# A minibinder against a bacterial response regulator

The target was a bacterial response regulator, possibly a single domain of the full protein, and the binder was a 71-residue miniprotein.

Target sequence: EVERELPRGRGELILVVDDEEPVRVIAKQTLETFGYRAITAGNGAEAVALYAAHRDEVAAAIIDIAMPLMDGRATARALGHLDARVKIILSSGLG

Starting binder sequence: MNLTIRRDEKYDDIVVESPDGKFKGVVLRSRGNWLALGFRPEEREFLGEVVSTEPLSFEEIEELIKREFDR

Predicted complex (target, then binder):
Amino acid sequence: EVERELPRGRGELILVVDDEEPVRVIAKQTLETFGYRAITAGNGAEAVALYAAHRDEVAAAIIDIAMPLMDGRATARALGHLDARVKIILSSGLG
Amino acid sequence: MNLTIRRDEKYDDIVVESPDGKFKGVVLRSRGNWLALGFRPEEREFLGEVVSTEPLSFEEIEELIKREFDR
């Protein structure tokens, strides 16, 4: 549900974390339309693994709060323990 | 594996570290469970997640870490 007011990207890599595949697909397409690159994860553990593998590349992570088991807040904390400078955007009600 | 275990006041998570900095573990609470995460920071490696439905003492965390992530 990213809107057209999203700032234009300059190729920054964004990690999108949401447990609903249709949401991940739409978010990735929208980000790419606005000049970003995107990788997606379906859960918190997958998100941490992807972030670790792309840590020097990921400019920000957009994380859905309402995920089972490892919710978005826990996922954000896990990422912060891995990299204290990580930029996190927590999203509620998007999926 | 020689570990130090402390509670992180900022997040109220439990942080587990080897003195040489080659291992870092985190135990955090989410949705009524405790999640133990393992990392190798220098290698940029996430070792995985272990779920517990019960709270873990520092001793139990040390045993879990050694069993699950010391490979």

The site on the target combined two helical stretches, one bearing A45, V48 and A49 and the other A74, R77, A78, H81 and L82, with loop residues including D56, M67, L69, M70 and D71. The binder faced it mainly with β-strands. All structures and binding effects described here were computed, and none was measured. Each round made two substitutions in the working design, the best binder up to that point.

1. L37->T and E49->K produced a large decrease in predicted affinity, and the working design was unchanged. Binder L37, in strand 4, had rested against target M70 and A78, while E49, in strand 5, had only grazed target A45 and M70. The variant could not be placed reliably on the target. Shortening a hydrophobic contact and reversing a nearby charge were both plausible causes.

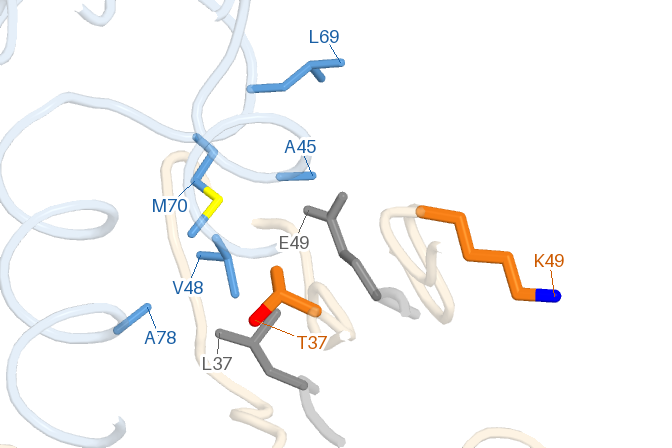
L37->T and E49->K near target A45, M70 and A78, with old side chains in gray, new ones in orange and target residues in blue. In every panel, a dashed line is a polar contact in that particular model; some don't hold up in repeat predictions, and the text doesn't count them.

2. With L35->I and L37->N, predicted affinity fell, and neither was kept. In strand 4, isoleucine preserved the contact of position 35 with target M70, but N37 no longer reached A78 and only brushed M70. Binder E49 gained a hydrogen bond to the target backbone at A45, and S30 lost one at L69. A polar amide was probably a poor replacement for leucine beside methionine and alanine.

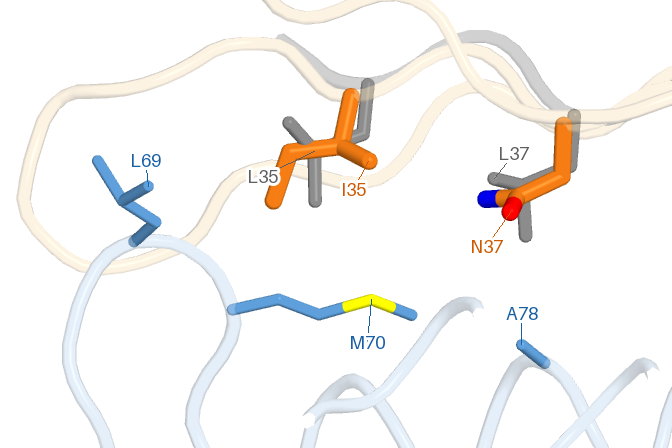
L35->I and L37->N near target L69, M70 and A78.

3. The pair K24->W and L37->R was strongly disfavored by the calculation and was discarded. Binder K24, in strand 3, had lain against target H81 and hydrogen-bonded to its backbone. No dependable model of the new complex emerged. Tryptophan could not reproduce lysine's flexible reach, and arginine brought a charge to a nonpolar patch; either might have been responsible.

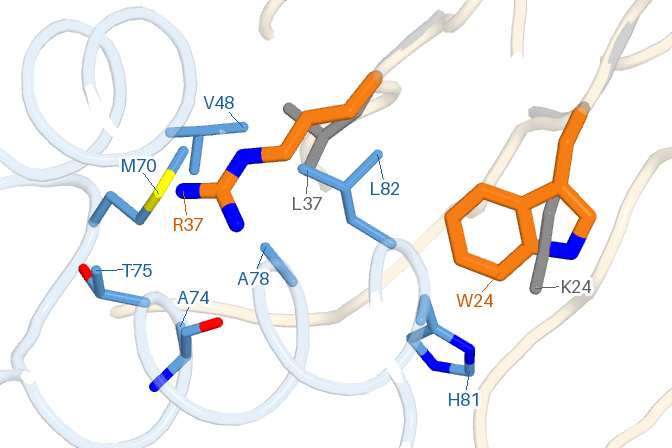
K24->W and L37->R laid onto the earlier design's pose, near target M70, A78, H81 and L82.

4. N33->P and E49->Q left predicted affinity about the same, so the starting binder remained the working design. Proline in strand 4 skimmed target L69 as asparagine had, and Q49 made only glancing contact with target A45, L69 and M70. Binder Y11 gained contact with target G80, while K24 lost its packing against H81 and S30 lost two hydrogen bonds to the target backbone. Neither new side chain engaged the surface closely, which fitted the neutral result.

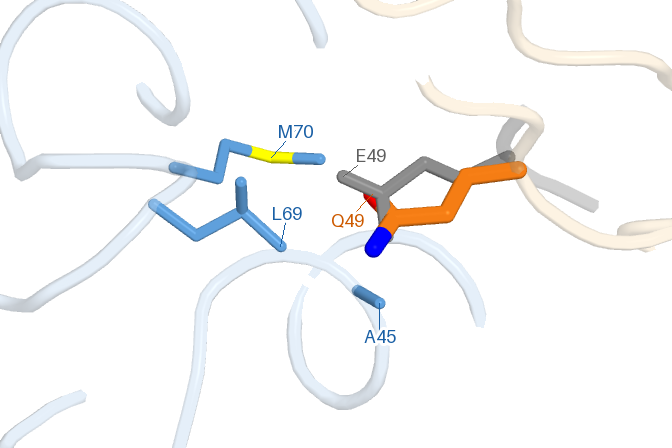
E49->Q near target A45, L69 and M70.

5. For F39->W and F46->W the predicted effect was negative, and both phenylalanines stayed. Binder F39, in strand 4, had contacted target V48 and L82, but W39 retained only L82. In strand 5, F46 had covered target A45, V48 and A49, whereas W46 missed A45. Binder K24, S30 and L37 also lost interactions. The larger rings covered less of the site, suggesting a poorer fit to these small aliphatic side chains.

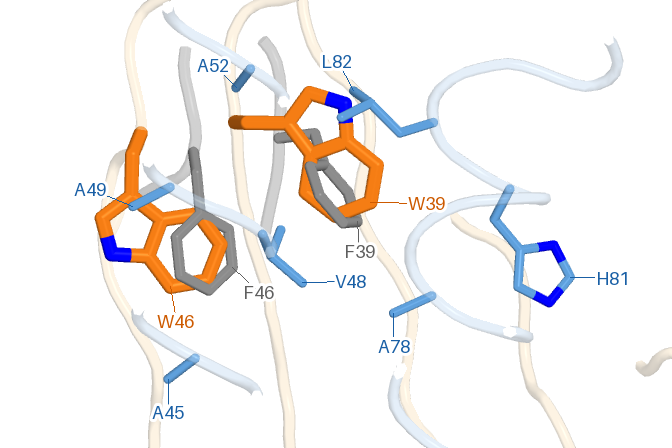
F39->W and F46->W near target A45, V48, A49 and L82.

6. After V26->F and L28->Y, predicted affinity fell sharply, and the variant was set aside. Both positions lay in strand 3, where V26 had met target H81 and L28 had met A74 and A78. The calculation found no convincing bound arrangement. Two aromatic rings may have been too bulky for the space between strand and helix.

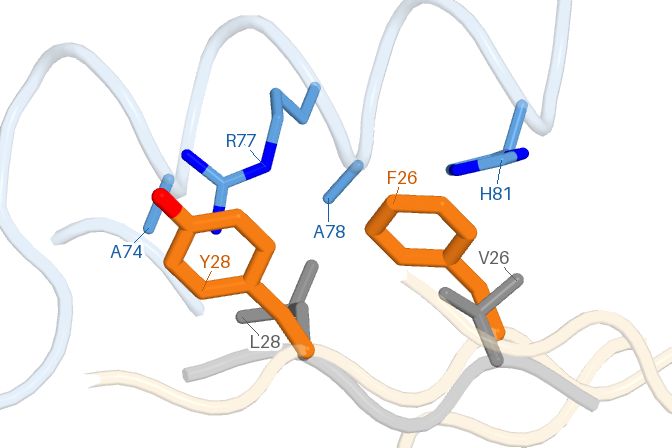
V26->F and L28->Y laid onto the earlier design's pose, near target A74, R77, A78 and H81.

7. V26->L and R31->Q increased predicted affinity, and this variant became the working design. Leucine kept the contact with target H81 and extended to A78, which binder L37 ceased to touch. In the loop after strand 3, Q31 retained arginine's hydrogen bond to the target M67 backbone and its contact with D71, but gave up P68 and L69. Binder D13 also settled against target R77. Leucine's extra reach offered a likely explanation, although this round could not separate the two substitutions.

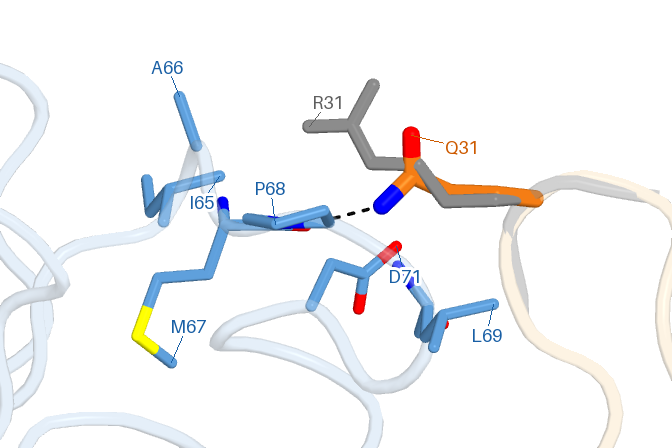
R31->Q near target M67, P68, L69 and D71.

8. Predicted affinity decreased with K10->R and the reversal L26->V, so leucine was retained. Binder loop position 10 had no persistent target contact as either lysine or arginine. Valine still touched target H81 but fell short of A78. This supported the inference that spanning both helical residues was useful.

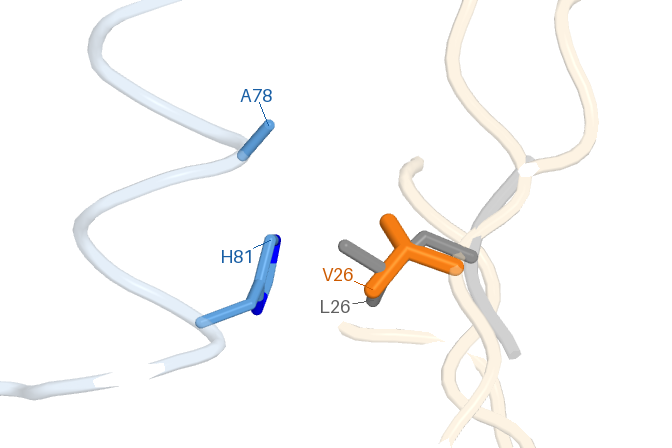
L26->V near target A78 and H81.

9. K10->R, this time with L28->I, had no clear effect on predicted affinity and was not carried forward. R10 again stayed clear of the target. In the working design L28 contacted only target A78; isoleucine added A74 and R77, and binder D13 moved against H81, without evident benefit. The tolerance of R10 here pointed further to valine as the cause of the preceding decrease.

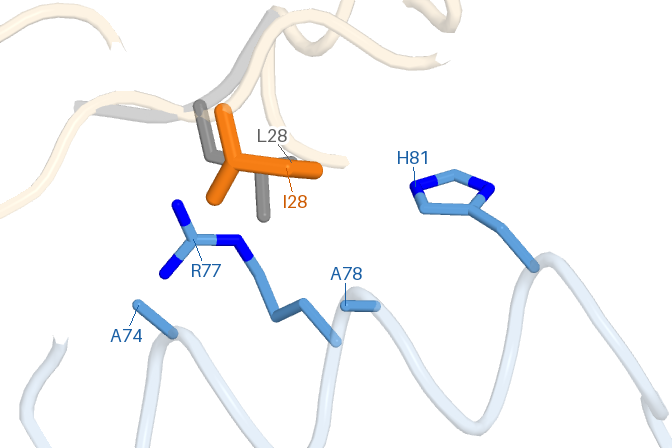
L28->I near target A74, R77 and A78.

10. The calculation disfavored R29->S with W34->M, and the working design stood. Position 29, in strand 3, hydrogen-bonded to target R77 through its own backbone, and serine preserved that bond. Position 34, in strand 4, had no lasting target contact before or after. The contacts did not explain the result; an effect on the binder's own fold was possible.

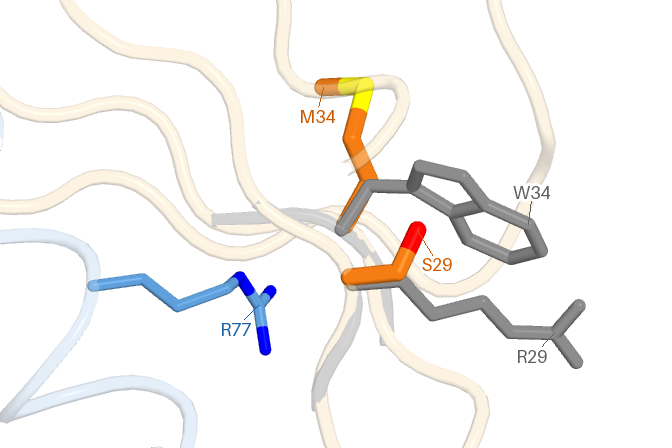
R29->S and W34->M, with target R77.

11. D8->R and L26->N caused a steep fall in predicted affinity and were dropped. Binder D8, in strand 1, had leaned on target H81, and L26 had spanned A78 and H81. The variant's placement was too uncertain for contacts to be read. Asparagine removed a hydrophobic surface, and arginine may have been repelled by nearby target R77.

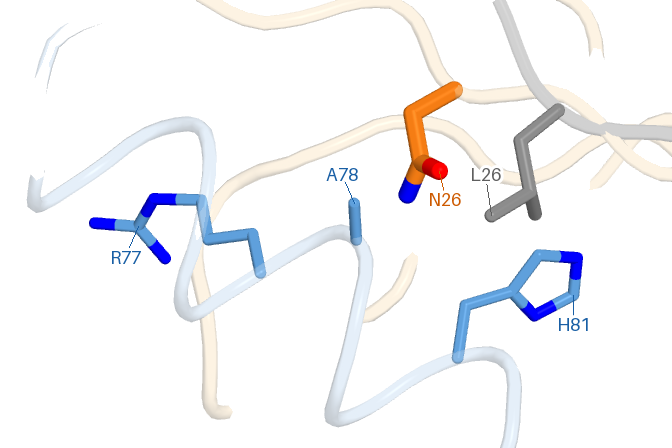
L26->N near target R77, A78 and H81.

12. The predicted effect of D8->T and L28->M was strongly negative, and neither was adopted. Threonine kept only a trace of the contact between position 8 and target H81. Methionine reached target A74, R77 and A78, the same residues as the tolerated isoleucine. The weakened contact at position 8 or methionine's greater flexibility might have mattered, but the contacts did not settle which.

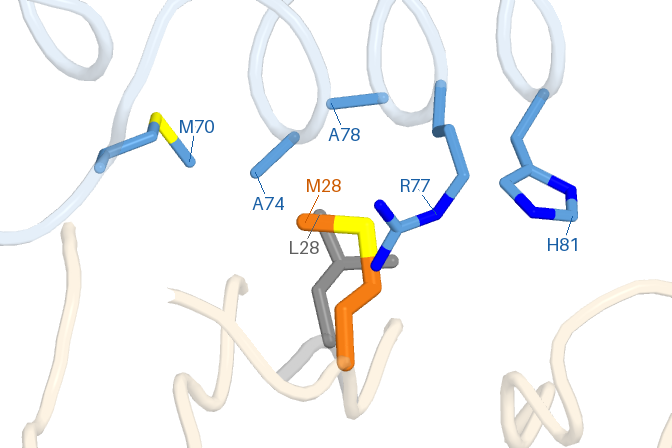
L28->M near target A74, R77 and A78.

13. With L28->F and L35->Y, predicted affinity decreased greatly, leaving the working design as it was. F28 shifted from target A78 to M70 and A74. Y35 kept M70, added L69 and hydrogen-bonded to the M70 backbone, while binder Q31 gained target P68 and L69. However, binder D8 lost contact with target H81, and the hydrogen bonds from D13 to H81 and from R29 to R77 disappeared. The rings seemed to trade anchoring on the helix for contact with the loop.

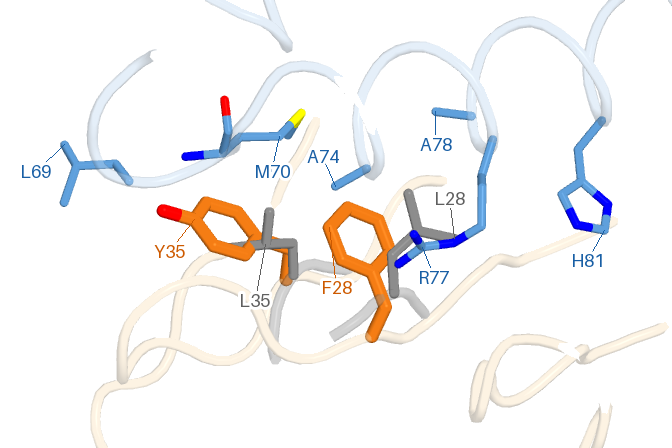
L28->F and L35->Y near target L69, M70, A74 and A78.

14. D13->Q together with R44->V was heavily disfavored by the calculation and went no further. Binder D13, in strand 2, had formed a salt bridge with target R77 and a hydrogen bond with H81. R44, in strand 5, had formed a salt bridge with target D56. With both charges removed, no reliable complex was obtained. The ion pairs may have helped orient the binder, though their separate contributions were unknown.

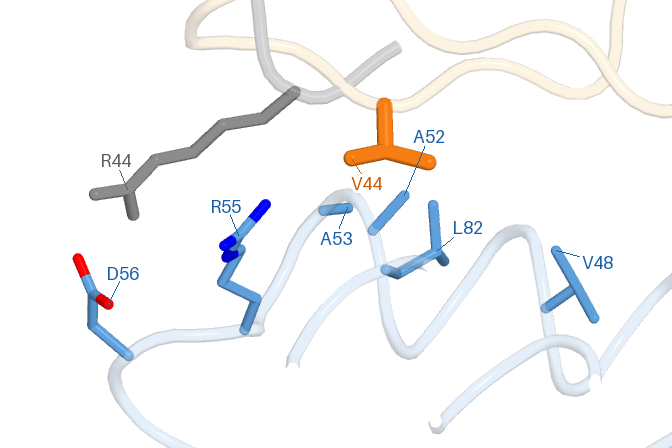
R44->V laid onto the earlier design's pose, near target A52, R55 and D56.

15. K24->H and E49->V lowered predicted affinity substantially and were not retained. H24 lay against target H81 and hydrogen-bonded to its side chain in place of its backbone, while V49 made firm contact with A45. Binder L28, Q31 and F39 gained contacts, but D8 lost target H81, D13 lost its hydrogen bond to that residue, and L26 lost A78. The rearrangement around the histidine apparently outweighed the gains.

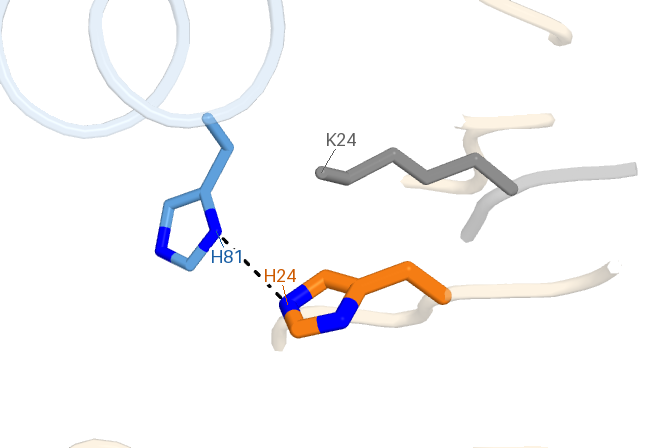
K24->H beside target H81.

16. Predicted affinity fell far with K24->E and E49->D, and the working design again stood. E24 also bonded to the side chain of target H81 instead of its backbone, and D49 merely grazed A45. Binder D8 gained a salt bridge with target R77, and L26 and L28 added helical contacts, yet the same three interactions were lost as in round 15. The repetition suggested that lysine's bond to the backbone helped hold this region in register.

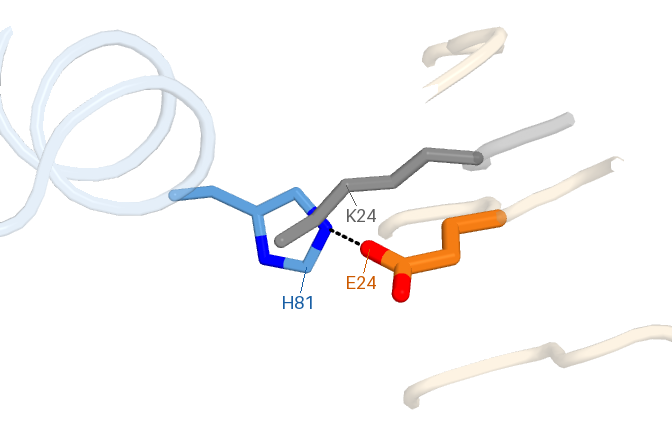
K24->E beside target H81.

17. For E49->M and T53->P, predicted affinity rose, and both entered the working design. Where glutamate had scarcely met the target, methionine lay against A45 and L69. Binder loop position 53 made no sustained contact as either residue. Binder D13 gained packing against target H81, and L37 lost M70. A long nonpolar side chain plausibly suited this hydrophobic edge, although proline might have contributed by stiffening the loop.

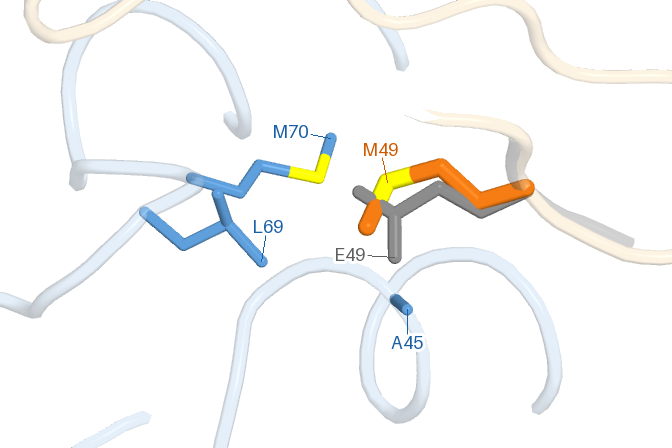
E49->M near target A45, L69 and M70.

The design from round 17 was the best overall, carrying V26->L, R31->Q, E49->M and T53->P. Its predicted affinity was far above that of the starting binder, and its interface was modelled with confidence.

Final binder sequence: MNLTIRRDEKYDDIVVESPDGKFKGLVLRSQGNWLALGFRPEEREFLGMVVSPEPLSFEEIEELIKREFDR

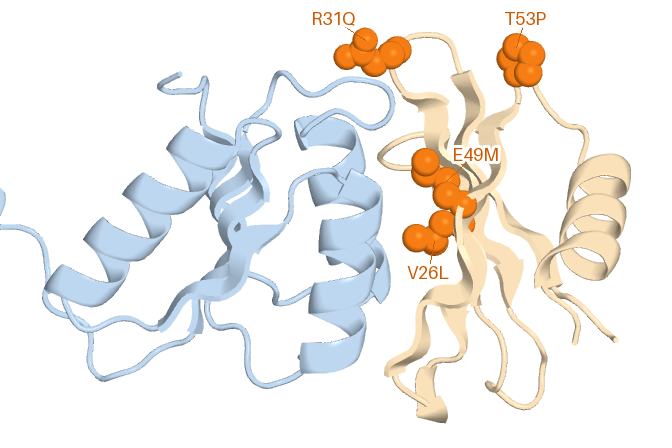
The whole final complex, with the target in pale blue, the binder in pale orange and side chains that differ from the start as orange spheres.

Taken together, the predictions favored a hydrophobic face of moderately sized side chains, bordered by polar anchors. Because substitutions came in pairs, preferences at single positions remained inferences. The favored face had leucine at binder position 26 across target A78 and H81, leucine or isoleucine at 28 over A78, and leucine at 35 against L69 and M70. Phenylalanines at 39 and 46 flanked target V48, and methionine at 49 reached A45 and L69. The favored anchors were binder D13 at target R77 and H81, K24 at the H81 backbone, R44 at D56, and S30 and Q31 along the loop from M67 to D71.

The calculation disfavored variants with aromatic rings at binder positions 26 and 28, tryptophans at 39 and 46, or polar residues at 26 and 37, even though L37 ended without a steady target contact. Variants that replaced D8 or K24, or removed both salt bridges, also had much lower predicted affinity. Added contacts brought no predicted gain when the network around target R77 and H81 was disturbed.